# Mutating a minibinder against a bacterial LuxR-type protein

The target was a bacterial protein containing a LuxR-type helix-turn-helix domain, and the binder was a 68-residue miniprotein.

Target sequence: MSQPTDPDRFLAQLEQHKGILYTVANAYCQRREDRGDLIQEMVVELWRAYPSFDGRAAFSTFMHRIAVNVAISVFRGESRRIRDALPIEEFGMDLAAADRVRDADSDDLHALHQLISRLDETNRALILLYLEGYGQDDIAEMIGLTATNVATRINRIKQRLQRDYAASEDFA

Starting binder: MSKKERVMAELRALIARLKYYAEQPPSPENDAIKQELFERVRALEMLGFVPFDDEELEEEYRRLKRQR

Here is the predicted structure of the unmutated complex.
Amino acid sequence: MSQPTDPDRFLAQLEQHKGILYTVANAYCQRREDRGDLIQEMVVELWRAYPSFDGRAAFSTFMHRIAVNVAISVFRGESRRIRDALPIEEFGMDLAAADRVRDADSDDLHALHQLISRLDETNRALILLYLEGYGQDDIAEMIGLTATNVATRINRIKQRLQRDYAASEDFA
Amino acid sequence: MSKKERVMAELRALIARLKYYAEQPPSPENDAIKQELFERVRALEMLGFVPFDDEELEEEYRRLKRQR
């Protein structure tokens, strides 16, 4: 797929798909500074992994996989900060754009994201990928679970979210 | 109108829009609109809202889901 690492090509693909990073970061971080830190970690890891991207999957799928796994790792306390990575602004990322993506969510997506924020870090990733339309086999491969485990988790999460939604007056 | 009735009306409108755009020529703008509409429908499905009361609409949603 890729020639030797090409920064211009990476930047073009990142620009085309950067909304993915905003969506994931918004689901994991309520504070603006934390979202900026998480987006930076995602971009650093995307850059590091890019030479290994072979094009068998779409770039958006590659990006989703990296983004959710960085988010999981950060929230488990497993991630190391990478302080001398490329500046987030050089990649066209900014916190105002992330805020606009969050603020542009439809009422139904916004309400769902409020409920999702109460899930653990792995189940959040699972539901975000589900909402994007990924199949259970793809989700399982992307986050390191079995397809059966993914199916069980999705069903359990659905039941929990439906119960919480039915009880919530604030969602209407 | 109850909360459930309001949400089901929104779901029906979303699926109708998905059907319309599914019949249009492909384009980056058209594809982006379909993706947004699909995400909204899946969010409502996740919350337990499906078009069980409308057999034709439910079949159309299943068809659109397979196309992804």

All structures and outcomes here were computed, and none was tested by experiment.

The starting binder lay against the target mainly through helix 2. Its M46 and L47 met a largely hydrophobic target patch formed by L112, I127, Y130, L161 and Y165, while R40 paired with the target's D108. Binder E10 and E39 sat near like charges, the target's D108 and E132 respectively. Each step mutated the baseline, the best design up to that point.

## 1. F49M

Binder F49, in the loop after helix 2, rested against the target's Y165. F49M was predicted to weaken binding. The variant had no reliable placement, perhaps because a flexible methionine supported the tyrosine less well than a flat ring had. F49 stayed.

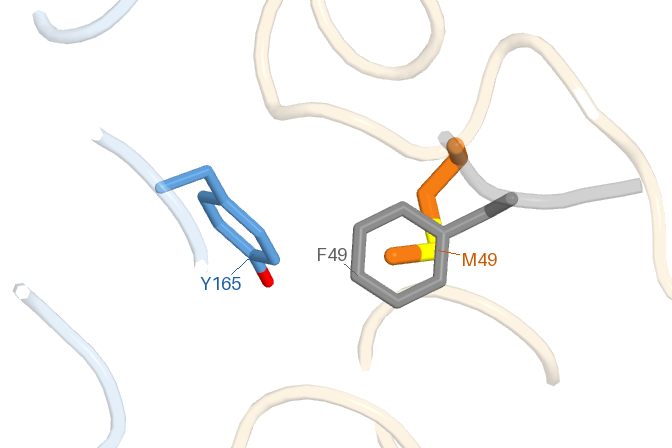
F49M beside target Y165, with the old side chain gray, the new one orange and target residues blue. Each close-up shows one of several predicted models, with close polar atoms joined by dashes; a bond that most other predictions lack is treated as absent in the text.

## 2. L44F

Binder L44, on helix 2, leaned on the target's D108. Once L44F was made, the modelled interaction was strengthened. F44 reached both D108 and L109, and binder R40 gained a salt bridge to target D105. The larger ring probably covered more nonpolar surface. L44F entered the baseline.

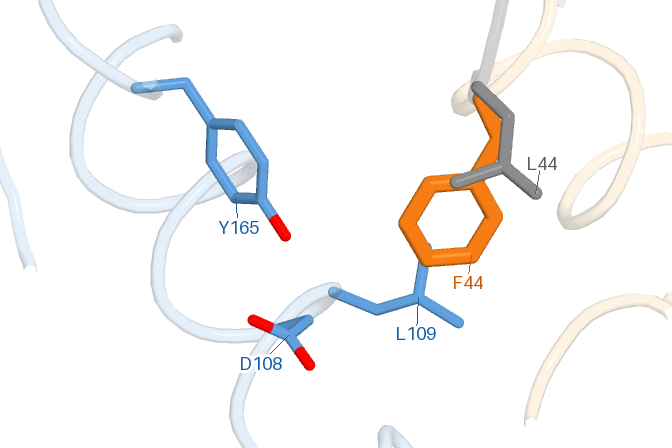
L44F with target D108, L109 and Y165.

## 3. M46F

Binder M46 nestled among the target's L112, I127, Y130, L131, K158 and L161, its backbone hydrogen-bonded to Q162. M46F came out about neutral for predicted binding. The ring kept most of these partners, trading L112 for I157, so the pocket seemed to accept either large hydrophobe. M46 was retained.

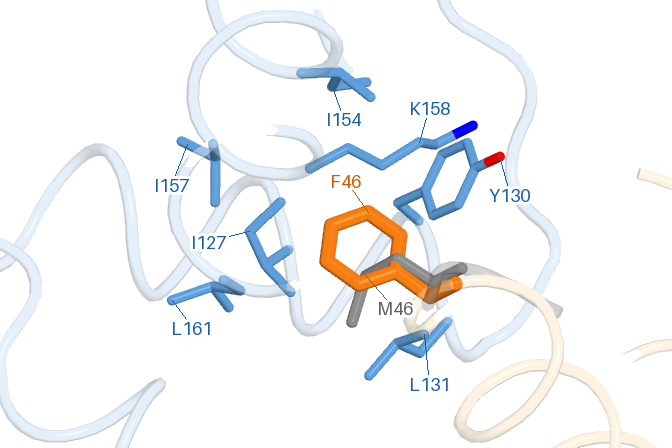
M46F among target I127, Y130, L131, I157, K158 and L161.

## 4. A43G+G48M

Binder A43, on helix 2, grazed the target's L109, L112 and L131, and loop residue G48 grazed Q162. The computed outcome of A43G+G48M was a steep decline, with no dependable binding arrangement. Glycine may have loosened the helix, or methionine strained the turn after it, but the two effects could not be separated. Neither mutation was kept.

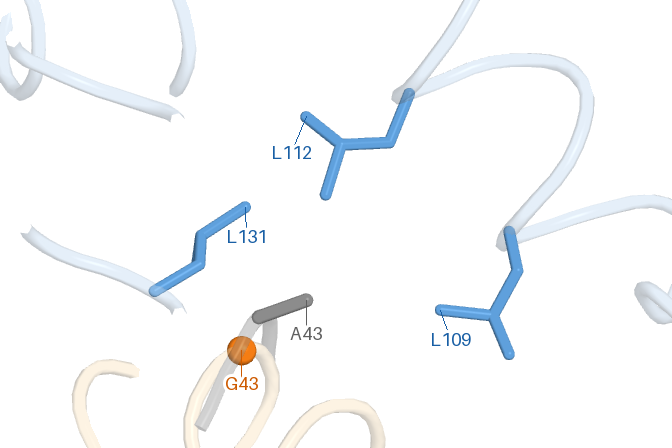
A43G near target L109, L112 and L131, with the variant laid onto the baseline pose.

## 5. V7F

Binder V7, on helix 1, made only slight contact with the target's Y165. With V7F introduced, predicted affinity fell sharply. The binder could not be placed with confidence, possibly because there was too little room for a ring. V7 stayed.

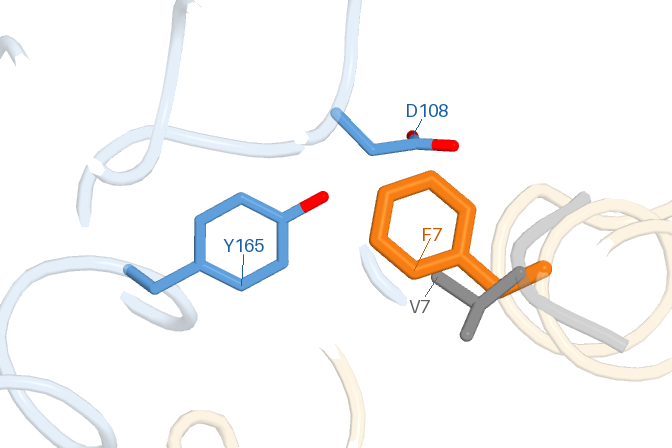
V7F near target D108 and Y165.

## 6. Q35R

In the baseline, binder Q35 on helix 2 only brushed the target's E132. Q35R was predicted to strengthen binding greatly. R35 formed a salt bridge with E132, lay against I20, and hydrogen-bonded to T23 and the G19 backbone. Its length and positive charge apparently let it join two separate parts of the target. The mutation was carried forward.

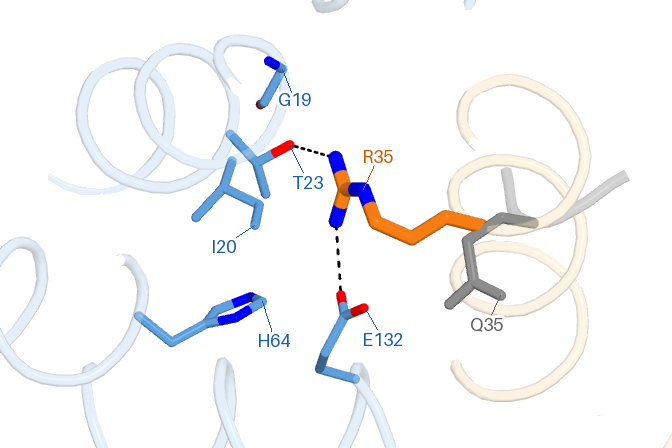
Q35R with target G19, I20, T23, H64 and E132.

## 7. R42F

Binder R42, on helix 2, hydrogen-bonded to the backbone of target Y130 and touched L131 and G133. Once R42F was made, the modelled interaction was badly undermined. F42 met I127, Y130 and L131, but the binder shifted, and its R6 and E10 lost their links to target D108 and S106. The rigid ring may have pushed it out of position. R42 remained.

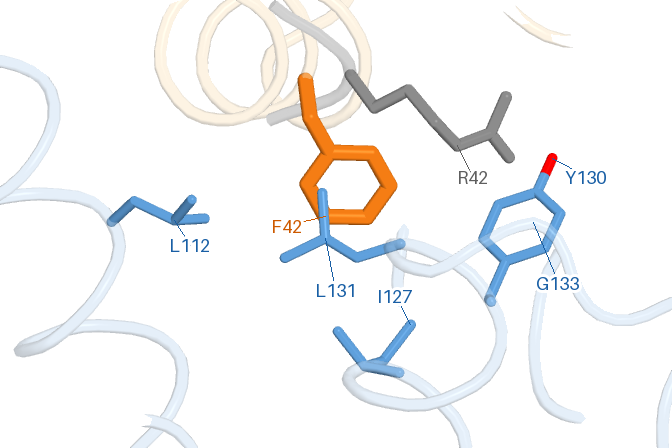
R42F with target I127, Y130, L131 and G133.

## 8. R6Q+R35M

Binder R6, on helix 1, formed a salt bridge with the target's D108, while R35 linked E132 to G19, I20 and T23. R6Q+R35M was a heavy loser in the prediction, yielding no trustworthy pose. Removing positive charges that faced target acids was the likely cause, though neither mutation could be singled out. Both arginines stayed.

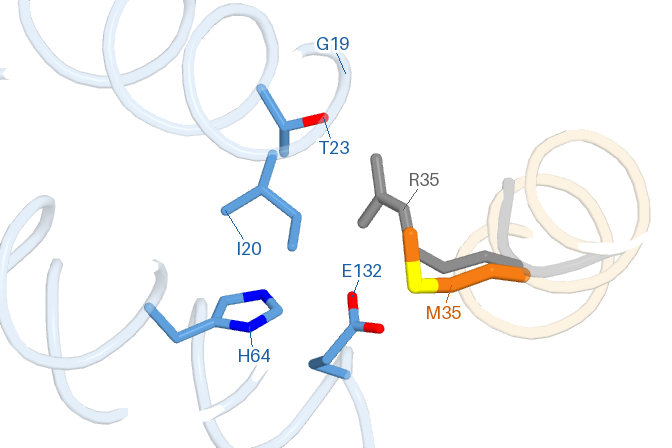
R35M near target G19, I20, T23 and E132, with the variant laid onto the baseline pose.

## 9. E10N

Binder E10, on helix 1, hydrogen-bonded to the target's S106 while sitting near the like charge of D108. E10N brought a large decline in computed binding. The shorter asparagine hardly reached S106, suggesting that the hydrogen bond was worth more than relief from repulsion. E10 was kept.

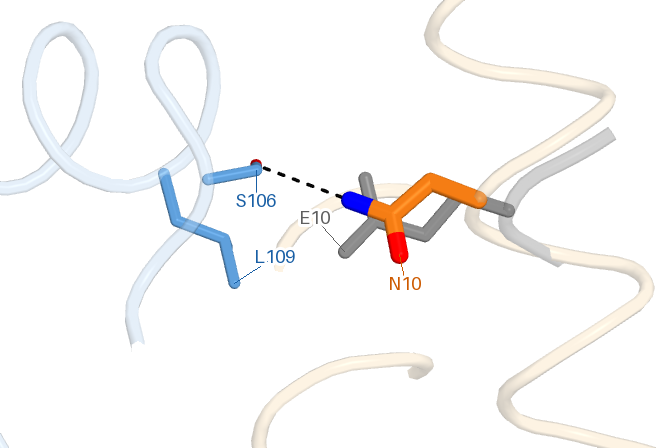
E10N with target S106 and L109.

## 10. K3P

Binder K3, early in helix 1, lay against the target's Y165 and E169 and hydrogen-bonded to the Y165 backbone. With K3P introduced, expected affinity dropped steeply. Proline only skimmed Y165, and the binder moved, losing the polar links made by R6 and E10 despite new packing elsewhere. Lacking lysine's reach and hydrogen-bond donor, proline probably left this end unanchored. K3 stayed.

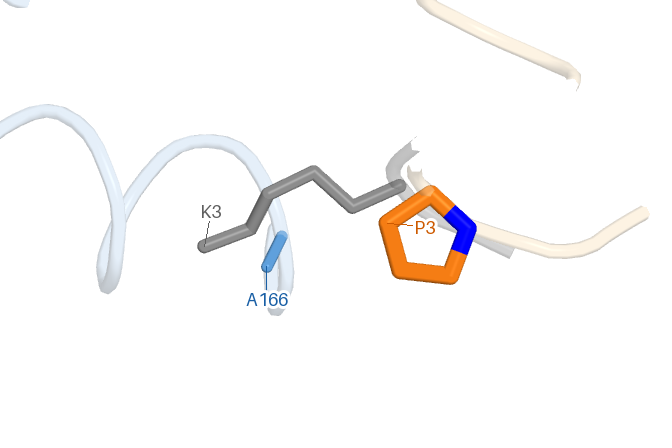
K3P near target A166, with the old binder laid onto the new pose.

## 11. R42N

Binder R42 still bonded to the backbone of target Y130 and touched L131 and G133. R42N was predicted to weaken binding. N42 contacted L131 and bonded to its backbone instead, while binder M46 lost target L112. A short polar group may have sat poorly beside this hydrophobic patch. The mutation was dropped.

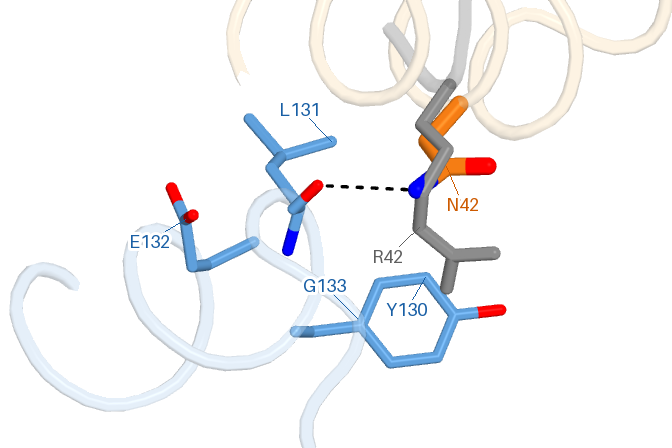
R42N with target Y130, L131, E132 and G133.

## 12. K3F+V7L

Binder K3 engaged the target's Y165 and E169, and V7 lightly touched D108 and Y165. Once K3F+V7L was made, the predicted interaction was severely undermined, and no convincing pose emerged. Loss of the lysine's hydrogen bond or crowding at position 7 would each fit earlier steps, but the pair could not distinguish them. The baseline was unchanged.

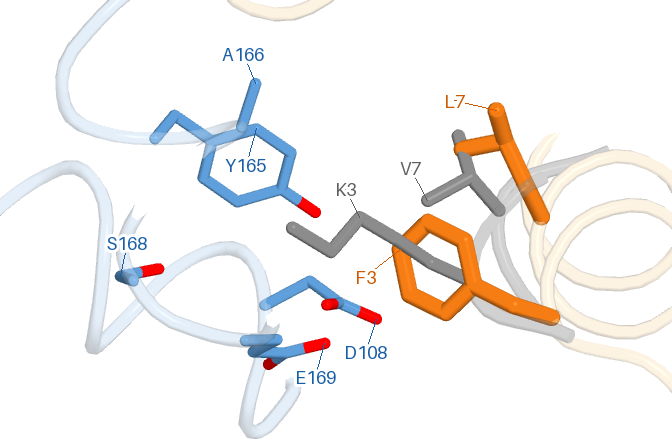
K3F+V7L near target D108, Y165 and E169, with the variant laid onto the baseline pose.

## 13. R40Q

Binder R40, on helix 2, paired with the target's D105, hydrogen-bonded to the V101 backbone and lay against L109. R40Q lost heavily in modelled binding. Q40 kept only L109, and binder R35 also let go of target G19, I20 and T23. The arginine's charge and reach seemed to steady this whole stretch, and R40 was retained.

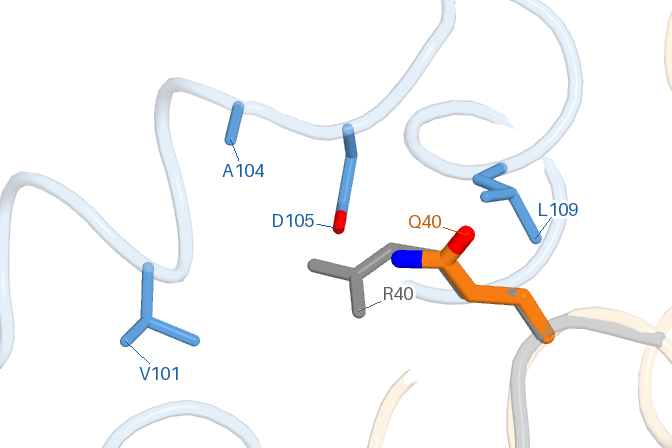
R40Q with target V101, A104, D105 and L109.

## 14. E39I

Binder E39, on helix 2, sat close to the target's equally negative E132. The computed outcome of E39I was an improvement. I39 settled against L131 and E132, although binder R35 and R40 gave up hydrogen bonds to target G19, T23 and V101. Replacing repulsion with nonpolar contact probably outweighed those losses. E39I joined the baseline.

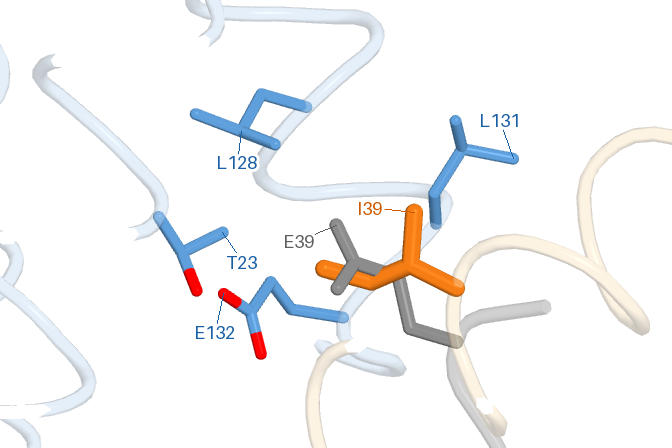
E39I with target T23, L128, L131 and E132.

## 15. R42A

Binder R42 now rested on the target's Y130 and L131, still bonded to the Y130 backbone. With R42A introduced, predicted affinity held about steady. A42 touched only L131, while binder I39 and F44 gained target T23 and L112. The hydrogen bond thus looked dispensable here, so the earlier losses may have reflected phenylalanine's bulk and asparagine's polarity. The baseline stood.

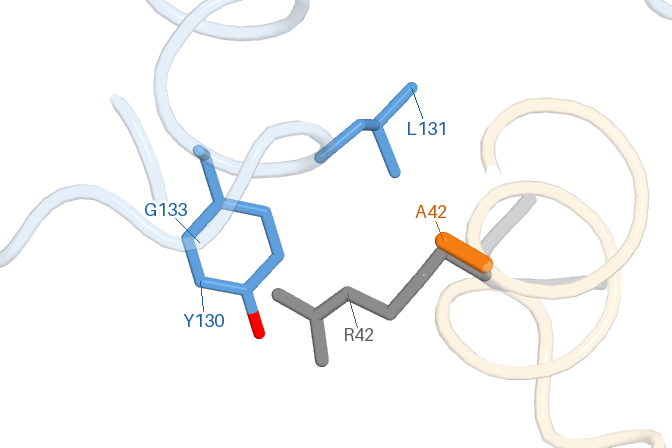
R42A with target Y130, L131 and G133.

## 16. L47M

Binder L47, at the end of helix 2, sat among the target's L112, L161, Q162 and Y165. L47M left predicted binding essentially unchanged. Methionine met the same residues, suggesting that a hydrophobe of similar size served equally well. L47 stayed.

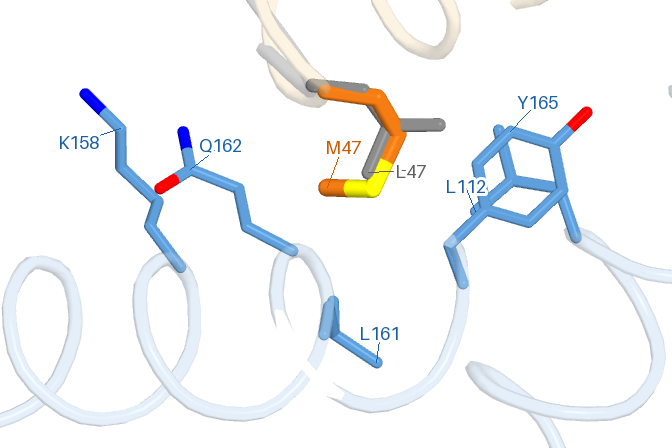
L47M among target L112, L161, Q162 and Y165.

## 17. F38Y+R42A

Binder F38, on helix 2, skimmed the target's L131, E132 and G133, while R42 held Y130 and L131. Once F38Y+R42A was made, the modelled interaction was strengthened. Y38 made no lasting target contact, and A42 touched L131. Elsewhere, binder R6 gained a salt bridge to target D170, and R35 regained its bond to T23. Since R42A alone had been neutral, F38Y appeared to contribute, alone or in combination, though its own contacts did not explain how. Both were carried forward.

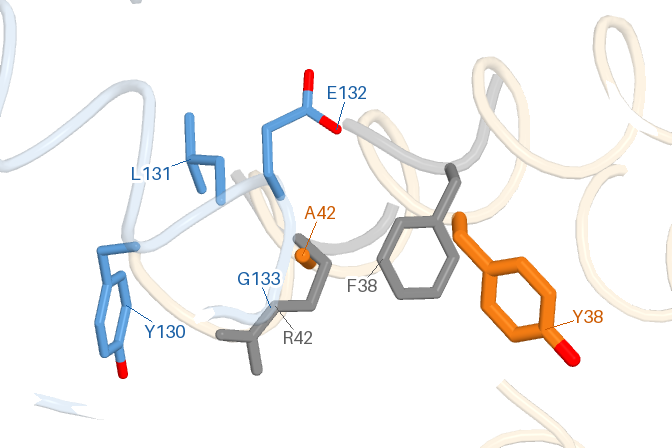
F38Y+R42A with target Y130, L131, E132 and G133.

## 18. R6V

Binder R6 formed salt bridges with the target's D108 and D170 and lay against F171. R6V was a heavy loser for predicted binding. Valine held no stable target contact, and binder K3 lost its grip on target Y165 and the S168 backbone. The arginine had probably tied helix 1 to the target's acidic tail. R6 was kept.

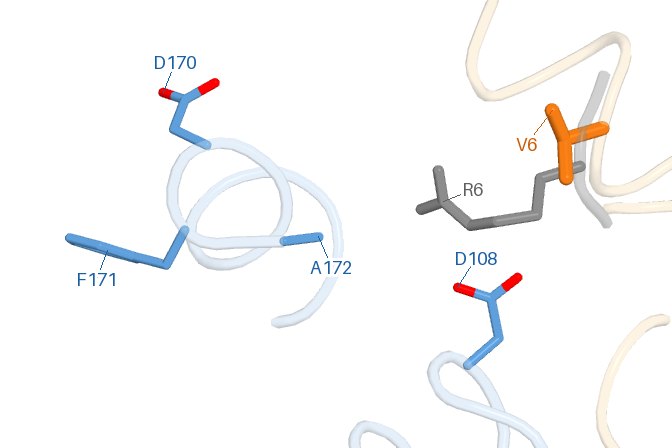
R6V with target D108, D170, F171 and A172.

## The resulting design

The best design overall came from step 17 and carried Q35R+F38Y+E39I+R42A+L44F. Its predicted binding was far better than that of the starting design, and its interface was modelled with confidence.

Final binder: MSKKERVMAELRALIARLKYYAEQPPSPENDAIKRELYIRVAAFEMLGFVPFDDEELEEEYRRLKRQR

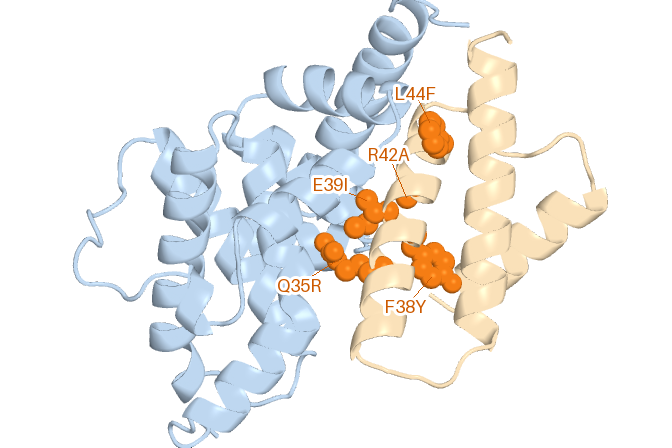
The whole final complex, with the target pale blue, the binder pale orange and side chains that differ from the start shown as orange spheres.

## What this target wants

The predictions favored a hydrophobic center on binder helix 2. That meant methionine or phenylalanine at 46, leucine or methionine at 47, and phenylalanine at 44 against target D108 and L109. Binder F49 was preferred beside target Y165, and isoleucine suited position 39 better than an acid facing E132.

Around that center, they favored long, positive side chains: binder R6 for target D108 and D170, R35 for E132, R40 for D105, and K3 for the backbone around Y165. Binder E10 was worth keeping for its bond to target S106. Position 42 accepted arginine or alanine, and tyrosine at 38 helped in the company of A42.

In the binder, the predictions argued against removing those positive charges, shortening E10 to asparagine, and placing proline at 3, methionine at 49, phenylalanine at 7 or 42, or asparagine at 42. A43 and G48, mutated only together, were best left alone.